Client: The target is glycine cleavage system H protein from Gemmatimonadales: MCGSRSRRAPPPLDFGPVSVYSPPRTIFPGARVSNVPADLLYTTDHEYVMKTSDPAIVQVGITDYAQGELGDVVFVNLPTKGDKFGAHAVFGTIEAVKAVSELYSPLAGEVIEVNGALDANPAAVNTDPYGEGYLVKIRVTDAGEMGSLLSAEAYKKHIGE

The starting minibinder is: GYSPLERKLIEMIRRIERALRRDFERREDKPMREVKKDYEEWREEFRENPVLQVRMMLYPLQKLADDPEYRELFEELRDLYKEYRKSQ

A model of the two together, with the target as the first chain:
């Protein structure tokens, strides 16, 4: 017999396998115009690549479009400095209240910097995706691979803007 | 039974709920009102989804993090959740 005659509580939490909820990738033409800086490069999975003063090093984050589609970010799981990834490899996750998204490396390379501020303030991904909300900096293996990335104009067409 | 990490997550969620319910009665500031509205909506929607319940709890903690008590709860849940995700 369960102990006291207390009011019935909600069911206890169930810690089964982590489920991922990802909203359908739907483009609603004309609903809103996101910020797509002209000087960045992009992937079809909504990561951006920002060149730095060192031609071997790039900054990576998600686009303003992607943060809007995800909603309020509450947790990021990023790699460790020194980790190496091939192009298109999963390097981490971003979790919002109702959605989880995998992060795909736009280029092959080595992580040389991780944005540690996101542990304390994941919402920076929403408020400043191209600045304080960046995810990592990587040293690219082959800078020639940048030619396969989307220009800002091609990315705008990809998201229907 | 539950693993040690799972028991810690359950305990953290109970602690957070007690703090929120206490402050829903005591505070009328804008961030608290918004959290109360969102929490009541989401609690019903995510009642049977425990992974979403953890993310649901991280949201109000982040919104209230100017309060040192809620900042500490956010950091504790985040670190515990990170550890849990690694074990999955």
């Amino acid at each position: 017999m369960c102990g006291s005659r207390s009011r019935r509580a909600p069911p206890p939490l169930d810690f089964g396998p982590v489920s991922v909820y990802s909203p359908p990738r739907t483009i609603f033409p004309g609903a809103r115009v996101s910020n797509v800086p002209a000087d960045l490069l992009y992937t079809t999975d909504h990561e951006y690549v920002m060149k730095t003063s060192d031609p071997a090093i790039v900054q990576v984050g998600i686009t303003d479009y992607a943060q809007g589609e995800l909603g309020d970010v509450v947790f990021v799981n990023l790699p460790t400095k020194g980790d190496k990834f091939g192009a298109h490899a999963v390097f981490g996750t971003i979790e919002a209240v109702k959605a989880v998204s995998e992060l795909y490396s736009p280029l092959a390379g080595e992580v040389i910097e991780v944005n540690g501020a996101l542990d304390a303030n994941p919402a920076a991904v929403n408020t400043d995706p191209y600045g304080e909300g960046y995810l990592v900096k990587i040293r690219v293996t082959d800078a020639g691979e940048m030619g396969s990335l989307l220009s800002a104009e091609a990315y705008k067409k990809h998201i229907g803007e | 039974g539950y693993s040690p990490l799972e028991r810690k997550l359950i305990e953290m969620i109970r602690r957070i709920e007690r703090a929120l319910r206490r402050d829903f009665e005591r505070r009328e500031d804008k961030p608290m009102r918004e959290v109360k509205k969102d929490y009541e909506e989401w609690r019903e929607e995510f009642r049977e989804n425990p992974v979403l319940q953890v993310r649901m709890m991280l949201y109000p903690l982040q919104k209230l993090a100017d309060d040192p008590e809620y900042r500490e709860l956010f950091e504790e849940l985040r670190d515990l959740y990170k550890e849990y995700r690694k074990s999955q």

Consultant: All structures and mutation effects here are inferred from computational predictions, not measured.

Client: How should R47Y rank against the parent sequence in binding the target?

Consultant: About level, by prediction. The binder's Arg47 sits in a loop and only grazes the target's Pro11, and tyrosine finds no steady partner. There is apparently little to lose here, and the ring adds nothing. Arg47 stays.

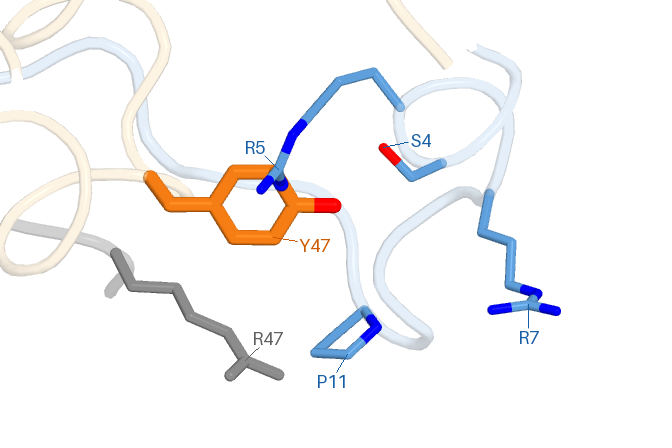
R47Y near target Arg5, Arg7 and Pro11, with the old side chain gray, the new one orange and target residues blue. Dashes in these pictures mark polar contacts in a single prediction; the text goes by what most predictions agree on, which may be fewer bonds.

Client: Give me a call on Y84I: keep, cut or indifferent?

Consultant: Indifferent; predicted binding is flat, so Tyr84 stays. From the binder's helix 4, it rests against the target's Phe15 and hydrogen-bonds to that residue's backbone. Isoleucine preserves the nonpolar contact without the bond, suggesting that the bond is dispensable.

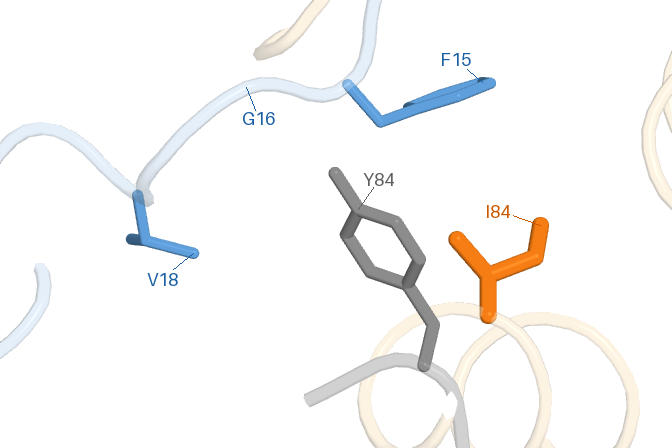
Y84I beside target Phe15, Gly16 and Val18.

Client: Estimate whether Y81V improves, impairs or maintains binding.

Consultant: It likely impairs it severely, and is dropped. Tyr81, on helix 4, lies against the target's Phe75 and Glu95 and hydrogen-bonds to the latter. With valine, no reliable bound arrangement emerges. A short, branched side chain presumably supplies neither the ring's broad surface nor the hydroxyl's reach.

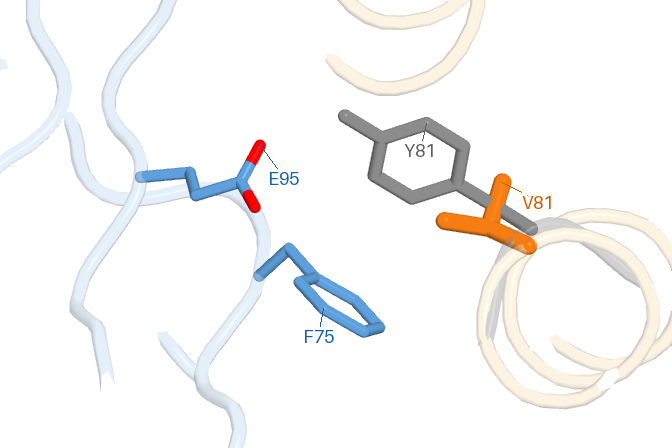
Y81V laid onto the earlier pose, with target Phe75 and Glu95.

Client: Label L58G as a gain, loss or neutral for binding.

Consultant: A large predicted loss, so Leu58 stays. This helix 3 leucine nestles against the target's Val74, whereas glycine only brushes Val74 and Phe75. The binder shifts, and its Arg55 and Tyr59 also leave Val74. Removing the side chain probably hollows out a hydrophobic contact, and glycine may loosen the helix too.

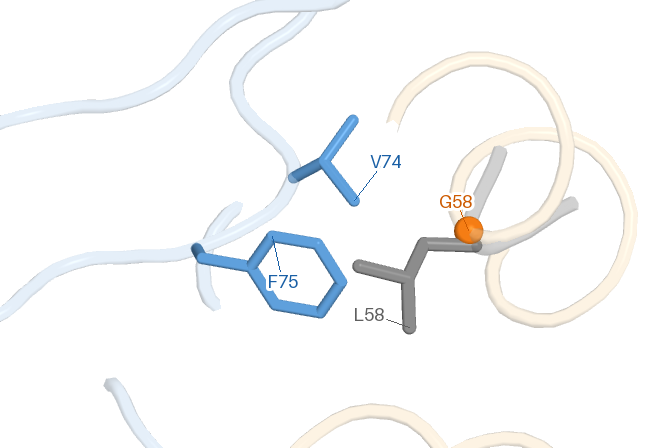
L58G beside target Val74 and Phe75.

Client: I'm thinking about Y81K. Worth it?

Consultant: Probably not; binding is predicted to fall steeply, again with no dependable pose. Lysine could in principle pair with the target's Glu95, but it offers no flat ring to Phe75. Together with the valine result, this suggests that length and positive charge cannot replace tyrosine's shape and hydroxyl. Tyr81 stays.

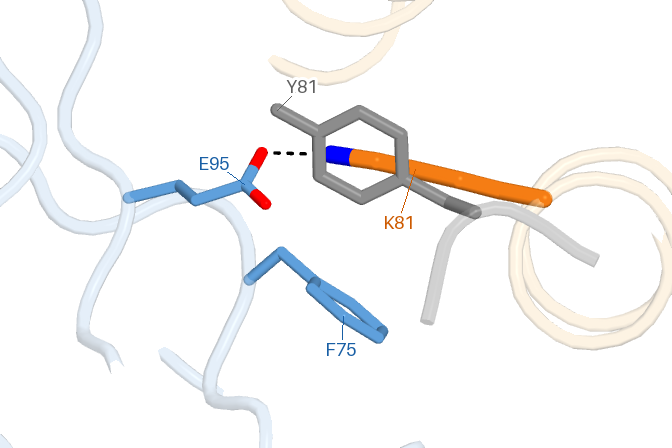
Y81K with target Phe75 and Glu95.

Client: After R78M, does the binder hold the target more or less avidly?

Consultant: Much less avidly, the prediction says. Arg78, on helix 4, lies along the target's Phe75 and Asp119 and donates a hydrogen bond to the Asp119 backbone. Methionine touches Val74 instead and cannot make that bond. The site seems to need a polar tip as well as a long stem, so Arg78 is retained.

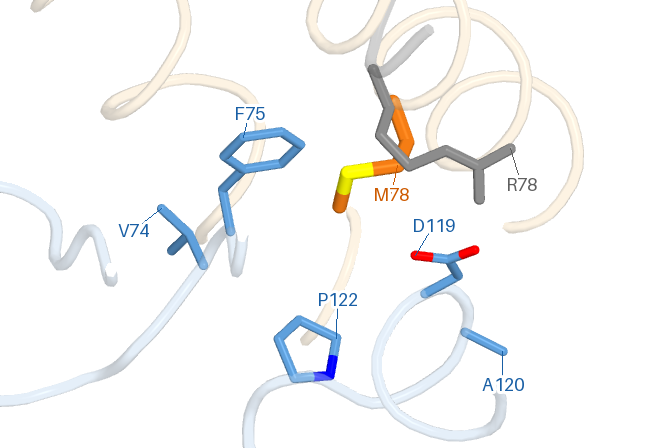
R78M among target Val74, Phe75, Asp119 and Pro122.

Client: Where should P50L rank against the parent sequence?

Consultant: Above it, by prediction, and this candidate becomes the parent sequence. Pro50, on helix 3, touches the target's Leu13 and Asp14. Leucine instead meets Phe15 and Val18 and forms a backbone hydrogen bond with Phe15. Unlike proline, it has a backbone NH to donate, which may help alongside its larger hydrophobic surface. The pose adjusts: the binder's Tyr2 bonds to the target's Gly16 backbone, Glu6 moves to Val18, and Ile13 reaches Phe15 as Tyr84 leaves it.

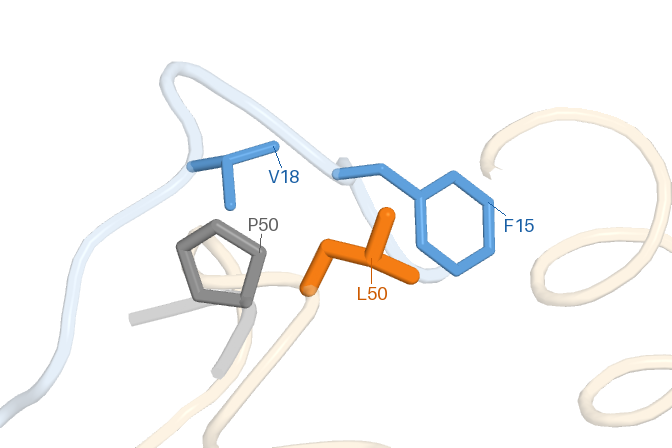
P50L with target Phe15 and Val18, the old binder laid onto the new pose.

Client: Keep, cut or indifferent on W42E+Q62S+Y84F?

Consultant: Cut; predicted binding worsens greatly. On helix 2, Trp42 covers the target's Val97, a nonpolar contact that glutamate loses. On helix 3, Gln62 touches Pro122 and Ala123 and bonds to the backbones of Val73 and Ala123, which serine is probably too short to reach. Phe84 picks up the target's Leu13 as the pose shifts. With the mutations combined, none can be singled out.

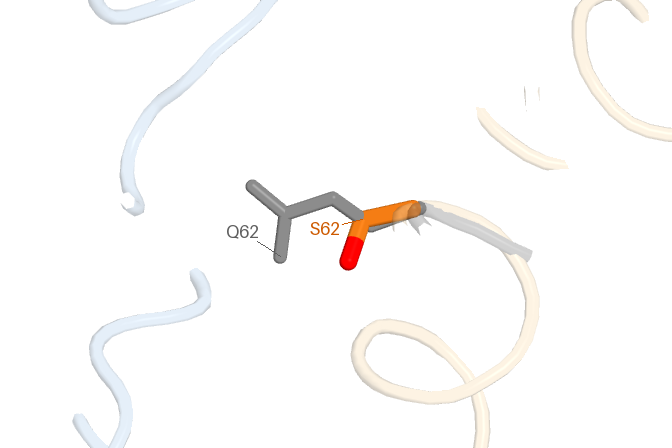
Q62S, the old binder laid onto the new pose, with no target residue near enough to draw.

Client: Would R43L improve, impair or maintain binding?

Consultant: It likely impairs it, so Arg43 stays. From helix 2, this arginine rests on the target's Pro10 and Leu13 and hydrogen-bonds to the Pro11 backbone. Leucine holds none of these, and the pose moves. Even among nonpolar neighbors, reach and a hydrogen-bond donor seem to help secure this target loop.

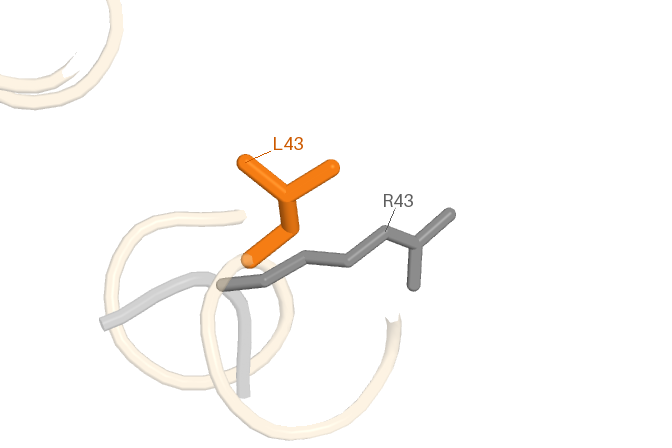
R43L, the old binder laid onto the new pose, with no target residue in drawing range.

Client: Is R55I a gain, a loss or neutral?

Consultant: A large loss is predicted, and the mutation is dropped. Arg55, on helix 3, touches the target's Val74, forms a salt bridge with Glu95, and bonds to the backbones of Tyr21, Ala96 and Val97. Isoleucine merely rests against Glu95 in a shifted pose. An uncharged hydrocarbon cannot satisfy those oxygen atoms, which probably explains the fall.

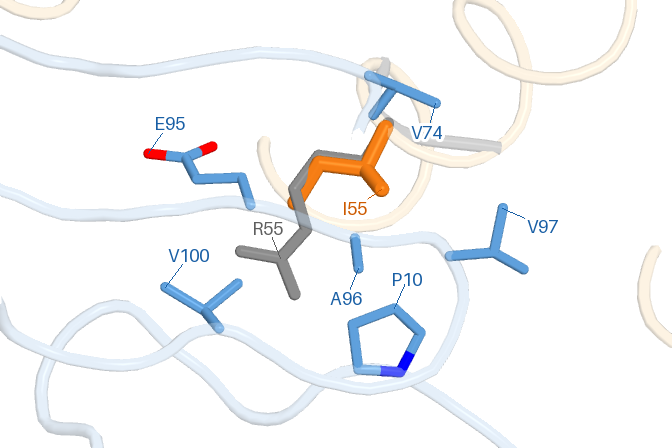
R55I with target Val74, Glu95, Ala96 and Val97, the old binder laid onto the new pose.

Client: Is F46V+E48G+K82R worth making?

Consultant: Not for binding; little change is expected, and the parent sequence stands. Valine gives up the contacts that Phe46, on helix 2, makes with the target's Val97 and Lys98. Glycine removes the loop residue Glu48's negative charge from beside the target's Asp14, but their backbone bond goes too. On helix 4, Arg82 matches Lys82, touching Phe75 and pairing with Asp119. Relief of repulsion might offset the lost contacts, though that is unproven.

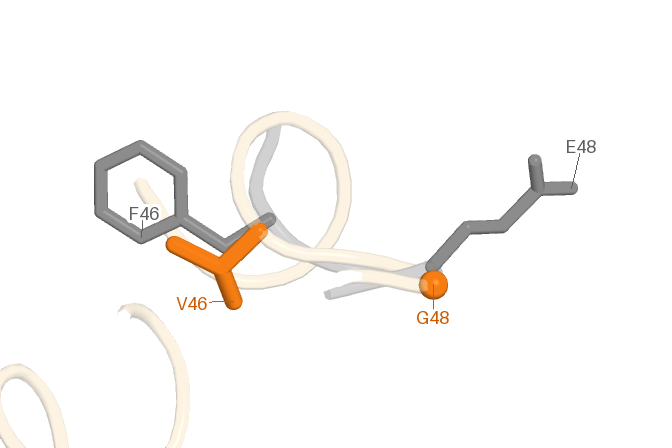
E48G and F46V, the old binder laid onto the new pose, with no target residue near enough to show.

Client: Does V51A make the binder more or less avid?

Consultant: Less avid, by prediction, so Val51 stays. It sits on helix 3 against the target's Ser19 and Val20, and alanine has no lasting contact. The pose shifts, and the binder's Tyr2, Glu6 and Ile10 lose contacts with the same target loop. Valine's extra bulk may help seat that loop.

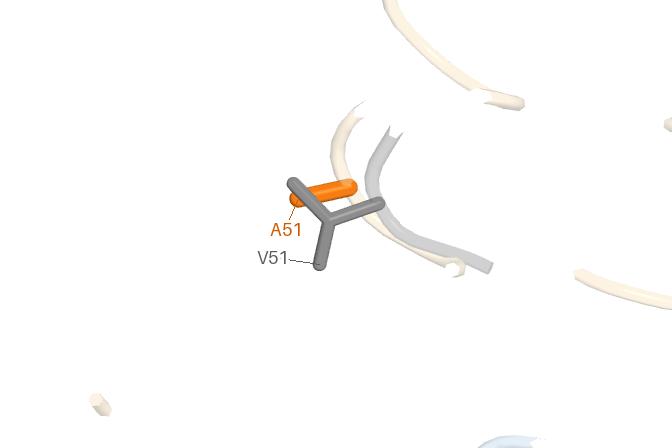
V51A, the old binder laid onto the new pose, with no target residue close enough to appear.

Client: How does R26K+E48G+P60A rank against the parent sequence?

Consultant: Above it in predicted binding, so all three mutations carry forward. Gly48 removes the negative charge near the target's Asp14 and this time preserves the backbone hydrogen bond. Positions 26, on helix 1, and 60, on helix 3, have no steady target contact before or after, although replacing proline could stabilize the helix. Reduced repulsion is plausible, but E48G also appeared in a neutral combination, and no mutation here is isolated.

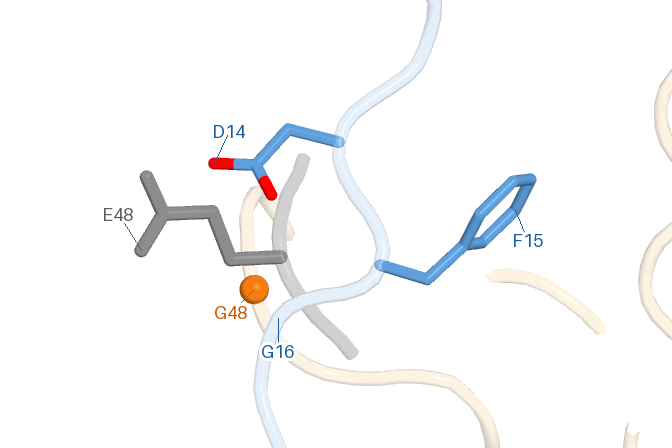
E48G beside target Asp14, Phe15 and Gly16.

Client: What's your call on E45K+F46L+F74V?

Consultant: Cut; predicted binding drops sharply. Glu45, on helix 2, forms a salt bridge with the target's Lys98, and lysine replaces that attraction with a like charge. Leu46 loses Phe46's contacts with Val97 and Lys98. On helix 4, Val74 loses Phe74's contacts with the target's Ala120 and Pro122. Losing Phe46 was tolerated in another combination, which hints at the other mutations without settling the matter.

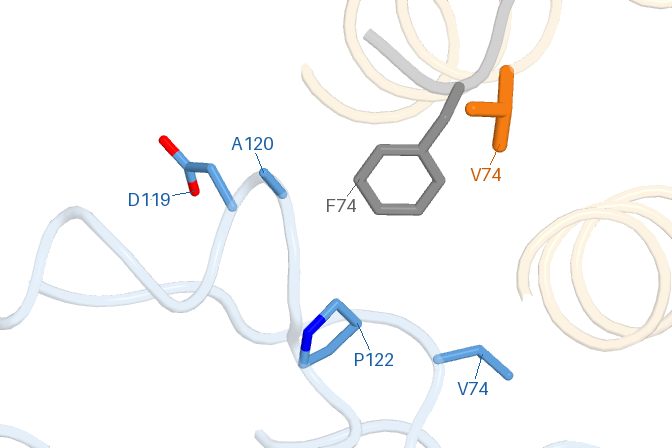
F74V near target Asp119, Ala120 and Pro122.

Client: What's your estimate for R55A?

Consultant: It likely impairs binding severely, so Arg55 stays. Alanine still touches the target's Val97, but loses Val74 and the salt bridge with Glu95, and the binder shifts. Small and bulky nonpolar replacements both fare badly, which points to a need for arginine's long, charged side chain.

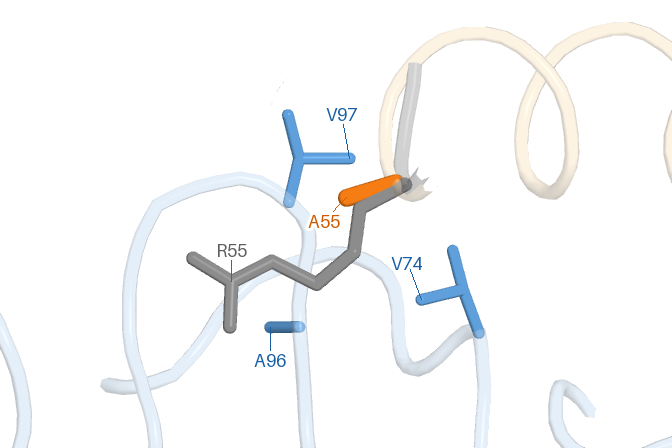
R55A with target Val74, Ala96 and Val97, the old binder laid onto the new pose.

Client: Gain, loss or neutral for Y84F?

Consultant: Neutral by prediction, and Tyr84 stays. It now only skims the target's Val18, and phenylalanine sits against it more closely with no clear benefit. As with isoleucine, the hydroxyl seems unnecessary. This also suggests that W42E, Q62S or both drove the earlier combined loss, although the parent sequence has since changed.

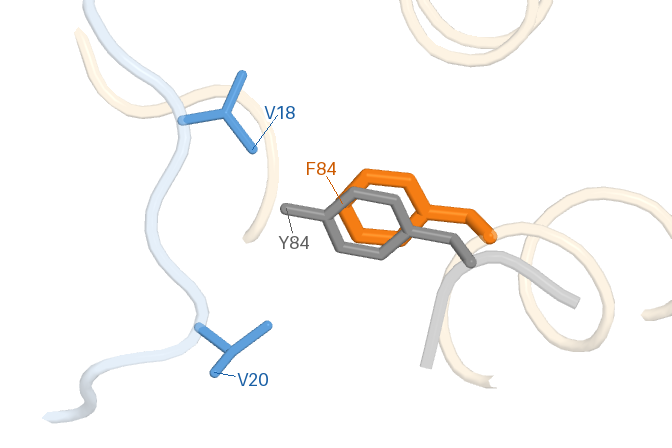
Y84F beside target Val18 and Val20.

Client: Which design is best overall?

Consultant: The one carrying R26K+E48G+P50L+P60A, predicted to bind far better than the start, with a confidently modelled interface: GYSPLERKLIEMIRRIERALRRDFEKREDKPMREVKKDYEEWREEFRGNLVLQVRMMLYALQKLADDPEYRELFEELRDLYKEYRKSQ

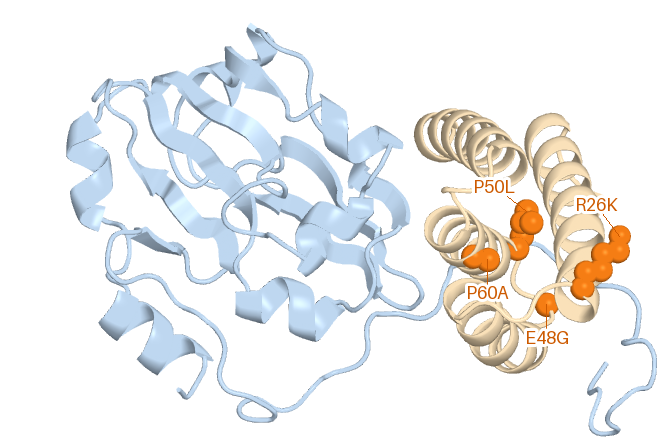
The final complex, with the target pale blue, the binder pale orange and side chains that differ from the start as orange spheres.

Client: What does this target want from a binder?

Consultant: The predictions favor nonpolar packing paired with long polar side chains around the target's Val74, Phe75 and Glu95. That means the binder's Leu58 against Val74, Tyr81's ring and hydroxyl at Phe75 and Glu95, Arg55's charge at Glu95, and Arg78 reaching the Asp119 backbone.

Along the target's loop from Pro10 to Val20, they favor leucine over proline at binder position 50, valine's bulk at 51 and Arg43's hydrogen bond. Avoiding an acid at 48, beside the target's Asp14, may help. That evidence comes only from combinations, as does the case for retaining Trp42, Glu45, Gln62 and Phe74. Positions 47 and 84 tolerate the replacements tried.

Above all, the predictions argue against shrinking the central side chains, trading Tyr81 for lysine, or making the arginines at 43, 55 and 78 nonpolar.